A binder for this site has to grip a mixed surface: one face of a helix, and an adjoining loop that offers exposed backbone flanked by charged side chains. Such polar groups are already comfortable in water, so a partner must replace the hydrogen bonds it displaces while finding some nonpolar surface to bury. The target is a chemotaxis phosphatase CheX-like domain-containing protein from Selenomonas, and the binder is a 125-residue nanobody.

Target sequence: MNAFYTSYTETFLSGLADYAHLRAGIDKESSTTQYITISQRLDENGRPLIVGLSASVDAFYVLASGYSGVSLDGMDELAVDAVGELFNVINGHFSSHMRAQGHAVSIIDPPRHHHGAVVPPTAEFSLPLTSPAGSLCLMAAREEFLNAHEH

Starting nanobody: DVQLVESGGGSVQAGGSLRLSCAASGKVYLIFTMGWFRQAPGKEREGVAAGVFNFDTTYYADSVKGRFTVSLDNAENTVYLQMNSLKPEDTALYYCAATPSSSADVFDPDDYDYWGQGTQVTVSS

This is the structural model for those sequences.
């Protein structure tokens, strides 16, 4: 894993711990039982960088509830908003951290979501994660891999 | 980075007990699995016990099962090794180790990324 994605991974794991109160471990094997996939468009030195997070159903609600500070179990609209905001906050910290080191990274668009597993066909980075709540996967690609939906 | 500091080592008579502690600091979110290893003079480092933060899962080498207990304090990022019924064969330098990996072989030292300096345990006959 190169230094750029090492920094992203550390920022993501730190954000999970700080903002969602969930400690995740790095897994060698990916899972295909993801309930939701979230993506966000960033720019890295003028190049598109689409980062993604997928989560199993139990991990999704634990992230949403941990971030919001209240149970959002079964409350899909609020839970999606909470996990989207969590991901946006983490990506904001990553962007700020990289810019402070002279590496131009910025957020371009708000997060998107898709119910179900979506794997980018040309992923540049894919990191399976496990947690007490279930599986996660952190991803990055150079092209958007979620369909735009009206919200 | 992650820093690990062991404590609680010392000298004890055979049949006695000791409790080792390992406190983690720094980027503690990089710790998913913590393990205890030991190395006697002239021997290779061997896995003793391990635990996973936020899980009830613990692992023990056959030579220590029933005598040693590992426990974790998630709030303090600390792992403990309670060692009971100590034998002269338990004499070694004990190391705490940590990894962000959830798929580590818990007894393989090559699967651990962060290491403490070690604490000496001496068990006399």
């Amino acid at each position: 894993m190169n230094a750029f994605y090492t920094s992203y991974t550390e920022t993501f794991l730190s954000g999970l711990a700080d903002y969602a109160h969930l400690r995740a471990g790095i897994d060698k094997e990916s899972s295909t039982t993801q309930y939701i996939t979230i993506s966000q468009r960033l720019d890295e030195n003028g190049r598109p960088l689409i980062v993604g997070l997928s989560a199993s159903v139990d991990a999704f609600y634990v992230l949403a509830s941990g971030y919001s500070g209240v149970s959002l179990d079964g409350m899909d609209e609020l839970a999606v908003d909470a996990v989207g905001e969590l991901f946006n906050v983490i990506n904001g910290h990553f962007s700020s951290h990289m810019r402070a080191q002279g590496h131009a990274v910025s957020i371009i668009d708000p997060p998107r979501h898709h119910h179900g597993a979506v794997v980018p066909p040309t992923a540049e980075f894919s990191l399976p994660l496990t947690s007490p709540a279930g599986s996660l996967c952190l991803m990055a690609a150079r092209e958007e891999f979620l369909n735009a939906h009206e919200h | 980075d992650v820093q690990l500091v062991e404590s609680g080592g010392g000298s004890v008579q055979a049949g006695g007990s000791l409790r080792l502690s390992c406190a983690a600091s720094g980027k503690v979110y990089l710790i998913f699995t913590m393990g205890w290893f030991r190395q006697a003079p002239g021997k290779e480092r061997e896995g003793v016990a391990a635990g996973v933060f936020n899980f009830d899962t613990t692992y023990y080498a056959d030579s220590v099962k029933g005598r040693f207990t590992v426990s974790l304090d998630n709030a303090e990022n600390t792992v403990y090794l309670q060692m009971n019924s100590l034998k002269p064969e338990d004499t070694a330098l004990y190391y705490c180790a940590a990894t962000p990996s959830s798929s580590a072989d818990v007894f393989d030292p090559d699967d651990y990324d962060y290491w403490g300096q070690g604490t000496q345990v001496t068990v006399s006959s």

Residues are numbered sequentially along each chain, without an antibody numbering scheme. Every structure here is a model, and every verdict on binding is a prediction drawn from that model, not a measurement.

On the target, the helix presents E10, L13 and S14, the loop runs from R23 to K28, and a strand ends nearby with T130 and S131, followed by P132. The nanobody's first binding loop, CDR1, spans the helix and the start of the target loop. CDR2 reaches R23 and the strand's end, while CDR3 lies along the loop's far part. Each round alters the best design so far, called the parent sequence.

## Round 1: I31K + F55Y + S102A

In the binder, I31 of CDR1 hydrogen bonds through its backbone to the target's R23, and F55 of CDR2 rests on S131 and P132. S102 of CDR3 lies against the target's G25 and T130 and hydrogen bonds to the I26 backbone. Given these three changes, the model expects greatly diminished binding.

No reliable pose emerges, so there are no new contacts to read. A lysine near the target's R23 could be repelled, but the changes cannot be judged separately. The starting design remains the parent sequence.

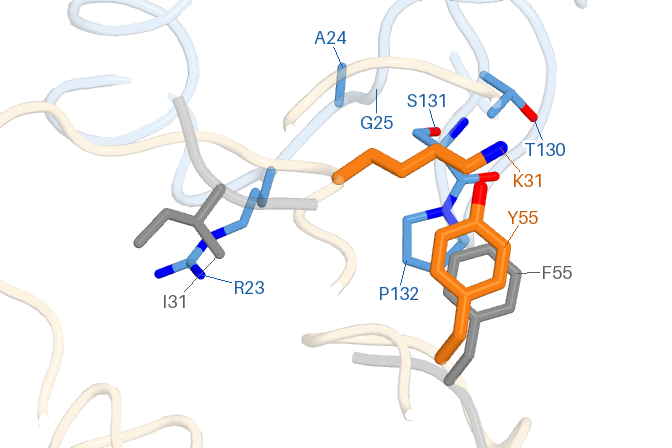
F55Y and I31K overlaid on the earlier pose near target R23 and P132, with old side chains gray, new ones orange and target residues blue. These views use one predicted model apiece and draw its polar contacts as dashes; the description keeps to bonds found in a majority of the models.

## Round 2: N54D

The binder's N54, in CDR2, only grazes the target's R23 and P132. In silico, the N54D variant's affinity improves over the parent sequence.

D54 forms a salt bridge with the target's R23. Aspartate is nearly the same shape as asparagine, so the likely benefit is a complementary charge added with little disturbance. N54D is carried forward.

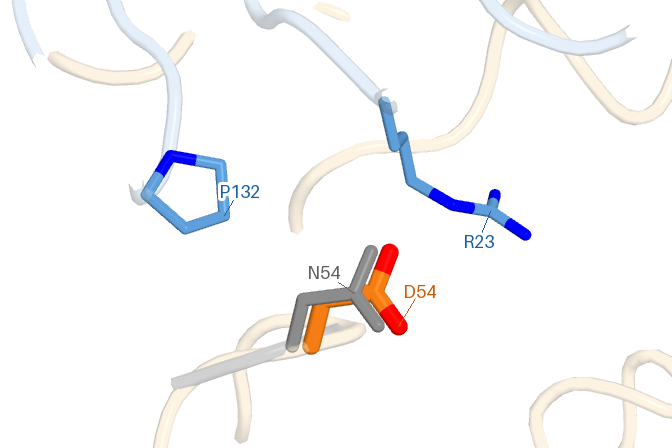
N54D beside target R23 and P132.

## Round 3: P100F

P100, in the binder's CDR3, sits against the target's I26, and their backbones share a hydrogen bond. Once P100F is introduced, the nanobody is predicted to become a far weaker binder.

The model cannot place it with confidence. Proline restricts backbone rotation and may hold CDR3 in shape for pairing, whereas phenylalanine adds both freedom and bulk. The change is dropped.

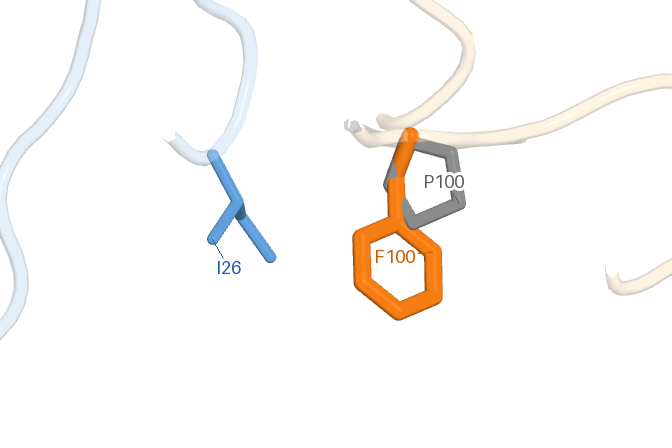
P100F overlaid on the earlier pose at target I26.

## Round 4: Y29T

The binder's Y29, in CDR1, lies across E10, L13 and S14 of the target helix. Given Y29T, the model expects sharply diminished binding.

The variant has no dependable pose. Threonine is probably too short to cover the helix surface that a flat aromatic ring spans, and the parent sequence stands.

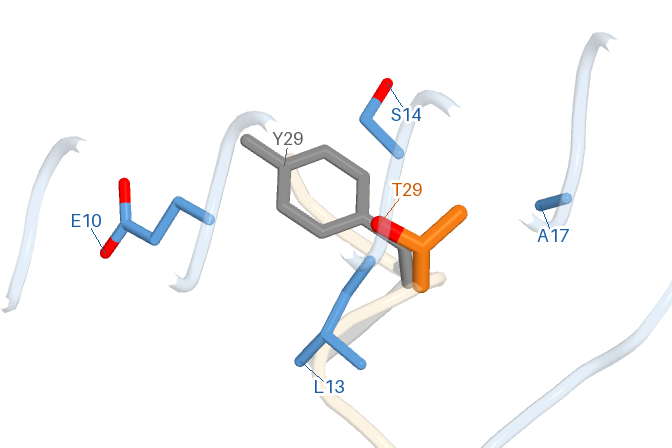
Y29T overlaid on the earlier pose against target E10, L13, S14 and A17.

## Round 5: K27H + I31Y + S102G

The binder's K27, in CDR1, makes a salt bridge with the target's E10, and I31 bonds through its backbone to R23. The binder's S102 touches G25 and T130, hydrogen bonding to both T130 and the I26 backbone. In silico, this variant's affinity falls far below that of the parent sequence.

Its placement is too uncertain to interpret. Histidine is mostly uncharged at neutral pH, tyrosine is bulky and glycine loosens a loop, so any of the three could be responsible. None is kept.

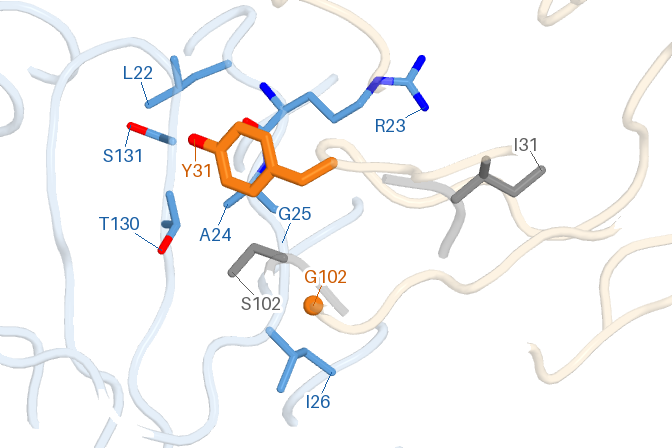
I31Y and S102G overlaid on the earlier pose near target L22 to I26, T130 and S131.

## Round 6: Y29F

This change removes just the hydroxyl from the binder's Y29, whose ring covers the target's E10, L13 and S14. With Y29F introduced, the nanobody is predicted to be neither appreciably tighter nor weaker.

F29 touches the same three residues. Read alongside Y29T, this suggests that the ring does the work and the hydroxyl adds little. The parent sequence keeps its tyrosine.

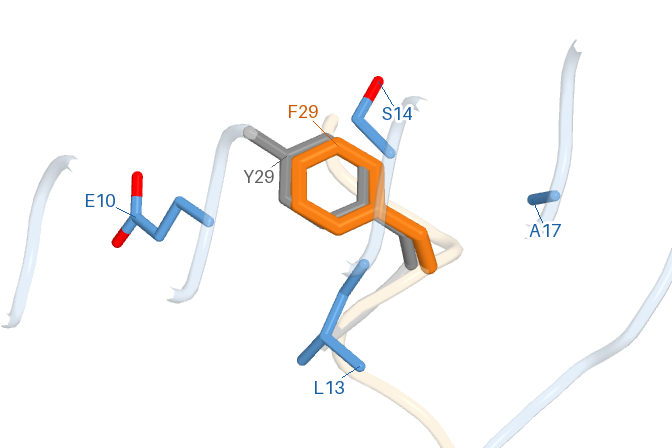
Y29F against target E10, L13, S14 and A17.

## Round 7: S103D

In the parent sequence, S103 of CDR3 hydrogen bonds to the backbone of the target's K28. Given S103D, the model expects improved binding.

D103 keeps that bond and packs against the target's D27 and K28. It also brings its negative charge close to that of D27, which would ordinarily be unfavorable. The added packing may outweigh the repulsion, but the contacts do not fully explain the gain. S103D joins N54D in the parent sequence.

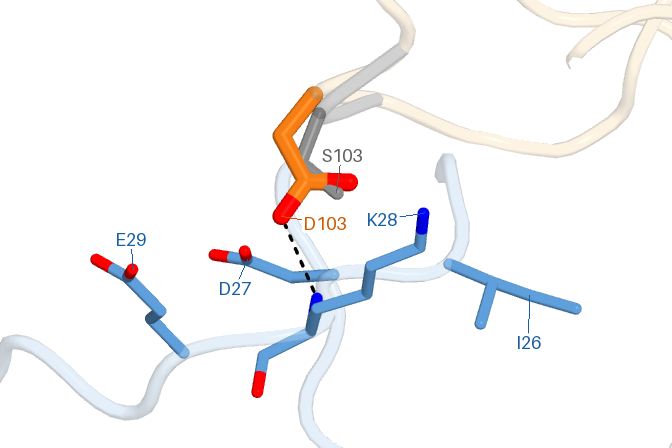
S103D beside target I26, D27, K28 and E29.

## Round 8: L30A + I31A + F55L

The binder's L30, in CDR1, leans on the target's E10, while I31 bonds through its backbone to R23 and F55 covers S131 and P132. In silico, the variant's affinity declines steeply relative to the parent sequence.

No trustworthy pose is found. All three changes shrink hydrophobic side chains, so lost packing is a plausible cause, though it cannot be assigned to one position. All are discarded.

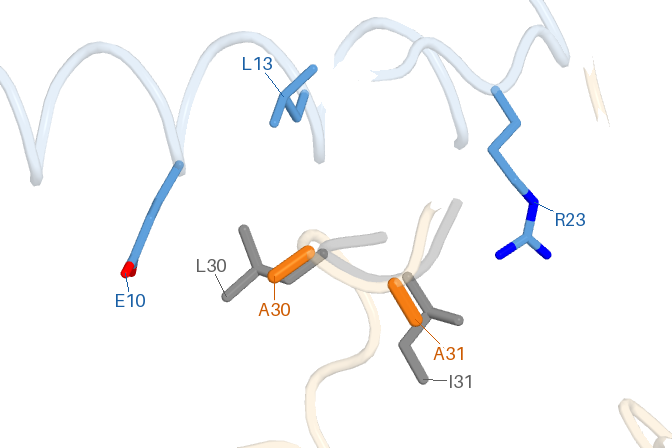
L30A and I31A overlaid on the earlier pose near target E10, L13 and R23.

## Round 9: I31T

The binder's I31 contacts the target's R23 through a backbone hydrogen bond. Once I31T is introduced, the nanobody is predicted to become a weaker binder.

T31 also hydrogen bonds to R23, and the binder's F32 gains contact with that arginine. However, the binder loses the D54 salt bridge, the L30 contact with target E10 and the D103 packing on target D27. Such scattered losses suggest that isoleucine's side chain helps position the binding loops. I31 stays.

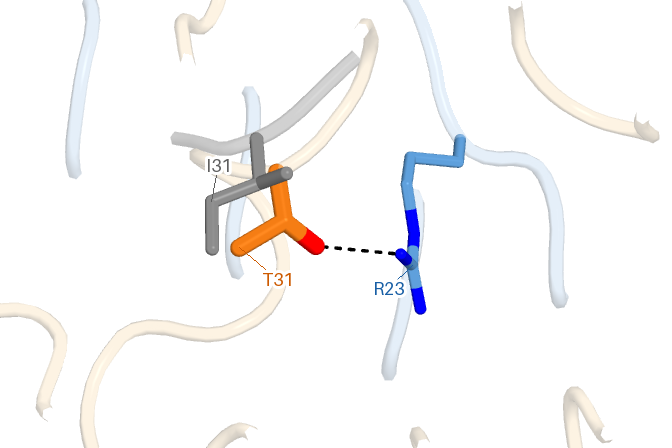
I31T beside target R23.

## Round 10: F55E

The ring of the binder's F55 rests on the target's S131 and P132. Given F55E, the model expects much diminished binding.

E55 hardly reaches P132. Although the binder's F32 gains contact with the target's R23, both the D54 salt bridge and the V28 backbone bond to that arginine disappear. A carboxylate prefers water and is probably a poor replacement for a ring lying against proline. The change is rejected.

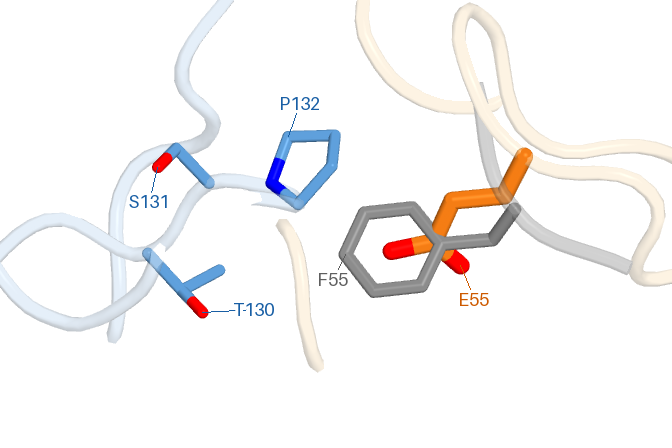
F55E near target T130, S131 and P132.

## Round 11: V28T + D54G + S102A

The binder's V28, in CDR1, hydrogen bonds through its backbone to the target's R23, and D54 forms a salt bridge with the same residue. The binder's S102 touches G25 and T130 and bonds to the I26 backbone through both its own backbone and its hydroxyl. In silico, this variant's affinity improves over the parent sequence.

T28 keeps the backbone bond, while G54 gives up the salt bridge and only brushes the target's P132. A102 retains the backbone pairing with I26 and packs on G25 and D27. Elsewhere in the binder, F32 reaches the target's T130, and framework residue N74 gains two hydrogen bonds to R23.

Those bonds may compensate for the salt bridge, but no single change can take the credit. The result does show that S102A, also present in round 1, is tolerable in this setting. All three changes are carried forward.

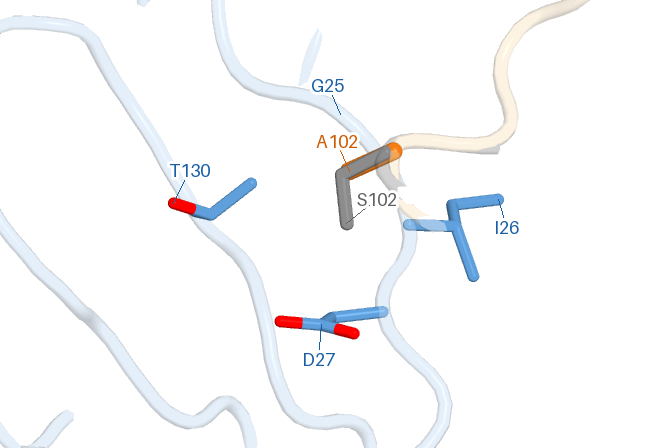
S102A beside target G25, I26, D27 and T130.

## Round 12: T28K + F53W + S101G

The binder's T28 bonds through its backbone to the target's R23, F53 of CDR2 packs on that arginine, and S101 of CDR3 just grazes I26. Once these changes are introduced, the nanobody is predicted to become a much weaker binder.

The model settles on no convincing pose. Extra positive charge or bulk near the target's R23 could contribute, as could a more flexible CDR3. The parent sequence is unchanged.

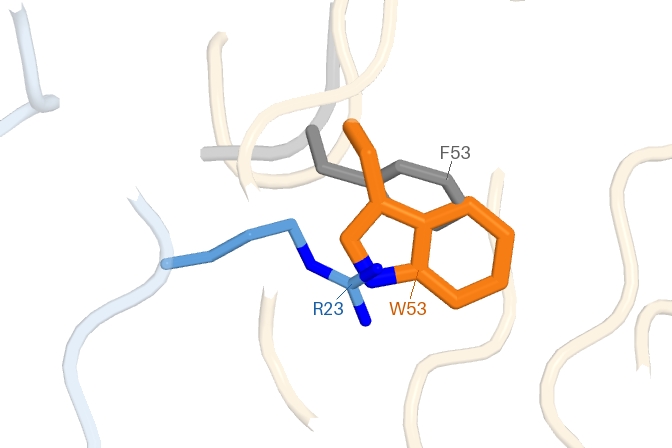
F53W overlaid on the earlier pose at target R23.

## Round 13: F55Q

The binder's F55 still covers the target's S131 and P132. Given F55Q, the model expects binding to be greatly diminished.

Q55 makes no lasting target contact, and the binder's N74 loses its backbone bond to R23. Since neutral glutamine fares poorly just as glutamate does, the missing ring is a likelier explanation than charge alone. F55 is retained.

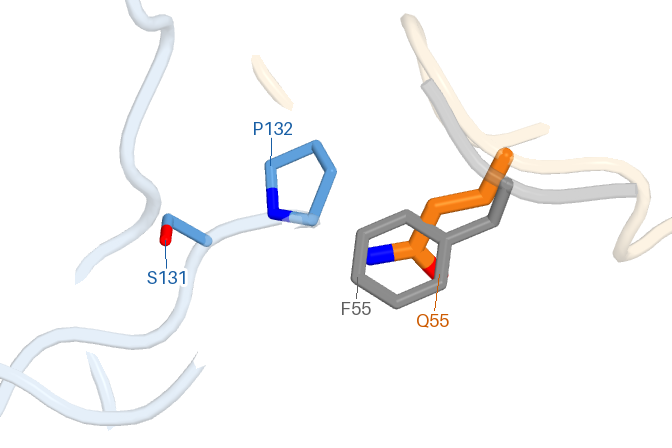
F55Q near target S131 and P132.

## Round 14: I31Q

In the parent sequence, I31 continues to bond through its backbone to the target's R23. In silico, the I31Q variant's affinity drops far below the parent's.

The pose shifts, and Q31 finds no stable partner on the target. The binder also loses the N74 backbone bond to R23 and the A102 contact with G25. As with threonine, a polar replacement seems unable to supply isoleucine's structural support, and it is not kept.

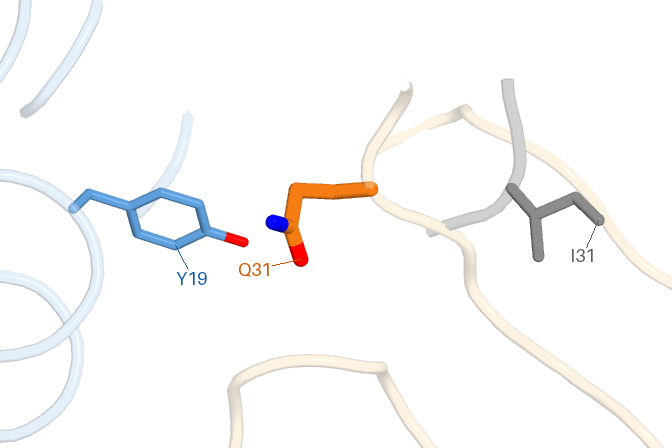
I31Q near target Y19, with the old binder overlaid on the new pose.

## Round 15: I31Y + P100Q + A102H

The binder's I31 bonds to the target's R23, while P100 and A102 both pair with the I26 backbone. P100 also packs on I26, and A102 on G25 and D27. With these changes introduced, the nanobody is predicted to bind far more weakly.

No pose is credible enough to inspect. Larger side chains may crowd the close backbone pairing, but changes at binder positions 31 and 100 have each been costly alone, so histidine's effect is unknown. The variant is set aside.

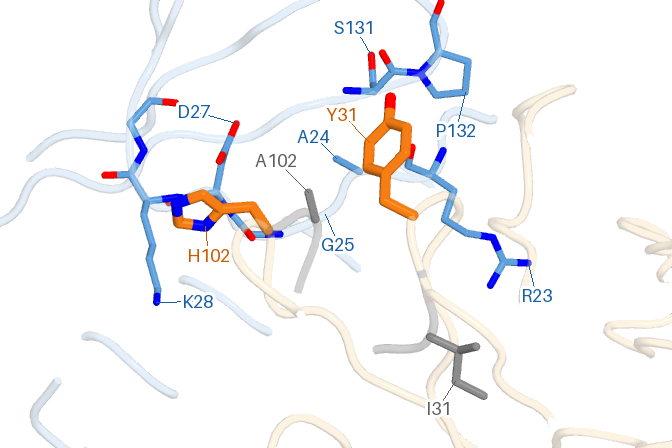
A102H and I31Y overlaid on the earlier pose near target R23 to E29, S131 and P132.

## Round 16: F53W

The binder's F53 packs against the target's R23. Given F53W alone, the model expects diminished binding.

W53 still lies on the arginine, but the binder's N74 loses both hydrogen bonds to it. The larger ring probably disturbs the arrangement around R23. This loss is milder than that of round 12, suggesting that the other changes contributed there. F53 stays.

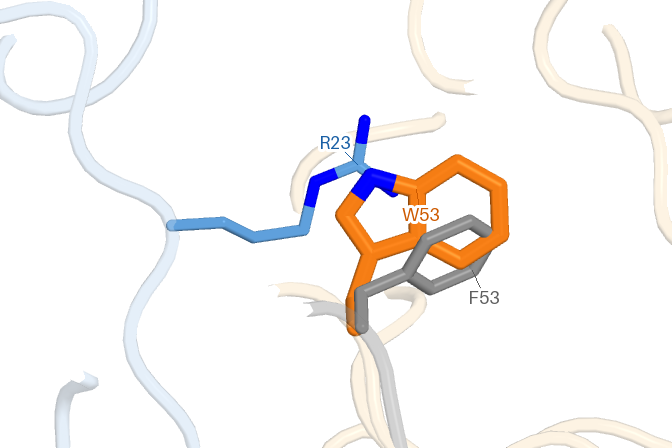
F53W against target R23.

## What the target asks of a binder

The best design comes from round 11 and differs from the start by V28T + N54G + S102A + S103D. Its predicted binding is far better than the starting design's, and its interface is modeled with confidence.

Final nanobody: DVQLVESGGGSVQAGGSLRLSCAASGKTYLIFTMGWFRQAPGKEREGVAAGVFGFDTTYYADSVKGRFTVSLDNAENTVYLQMNSLKPEDTALYYCAATPSADADVFDPDDYDYWGQGTQVTVSS

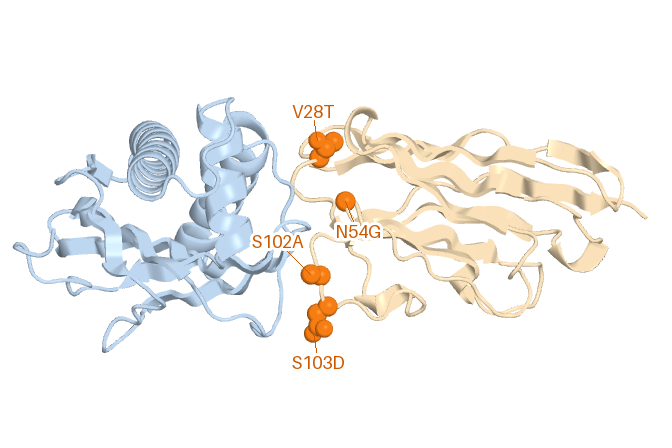
The final complex, with the target pale blue, the binder pale orange and side chains that differ from the start shown as orange spheres.

The predictions favor a binder that surrounds the target's R23. Here the binder offers it hydrogen bonds from T28, I31, N74 and N77, along with the rings of F32 and F53. An acid at binder position 54 helps in one setting but is dispensable. Isoleucine is preferred at position 31, and phenylalanine over tryptophan at 53.

On either side, the models favor aromatic rings: tyrosine or phenylalanine at binder position 29 for the helix, and phenylalanine at 55 for the target's S131 and P132. The binder's K27 and L30 meet the target's E10, though neither is tested alone. Along the target loop, the predictions favor backbone pairing with I26, using proline at binder position 100 and a small residue at 102, followed by aspartate at 103.

The changes the models advise against are removing either flanking ring, making binder position 31 or 55 polar, enlarging F53 and trading P100 for a bulky residue.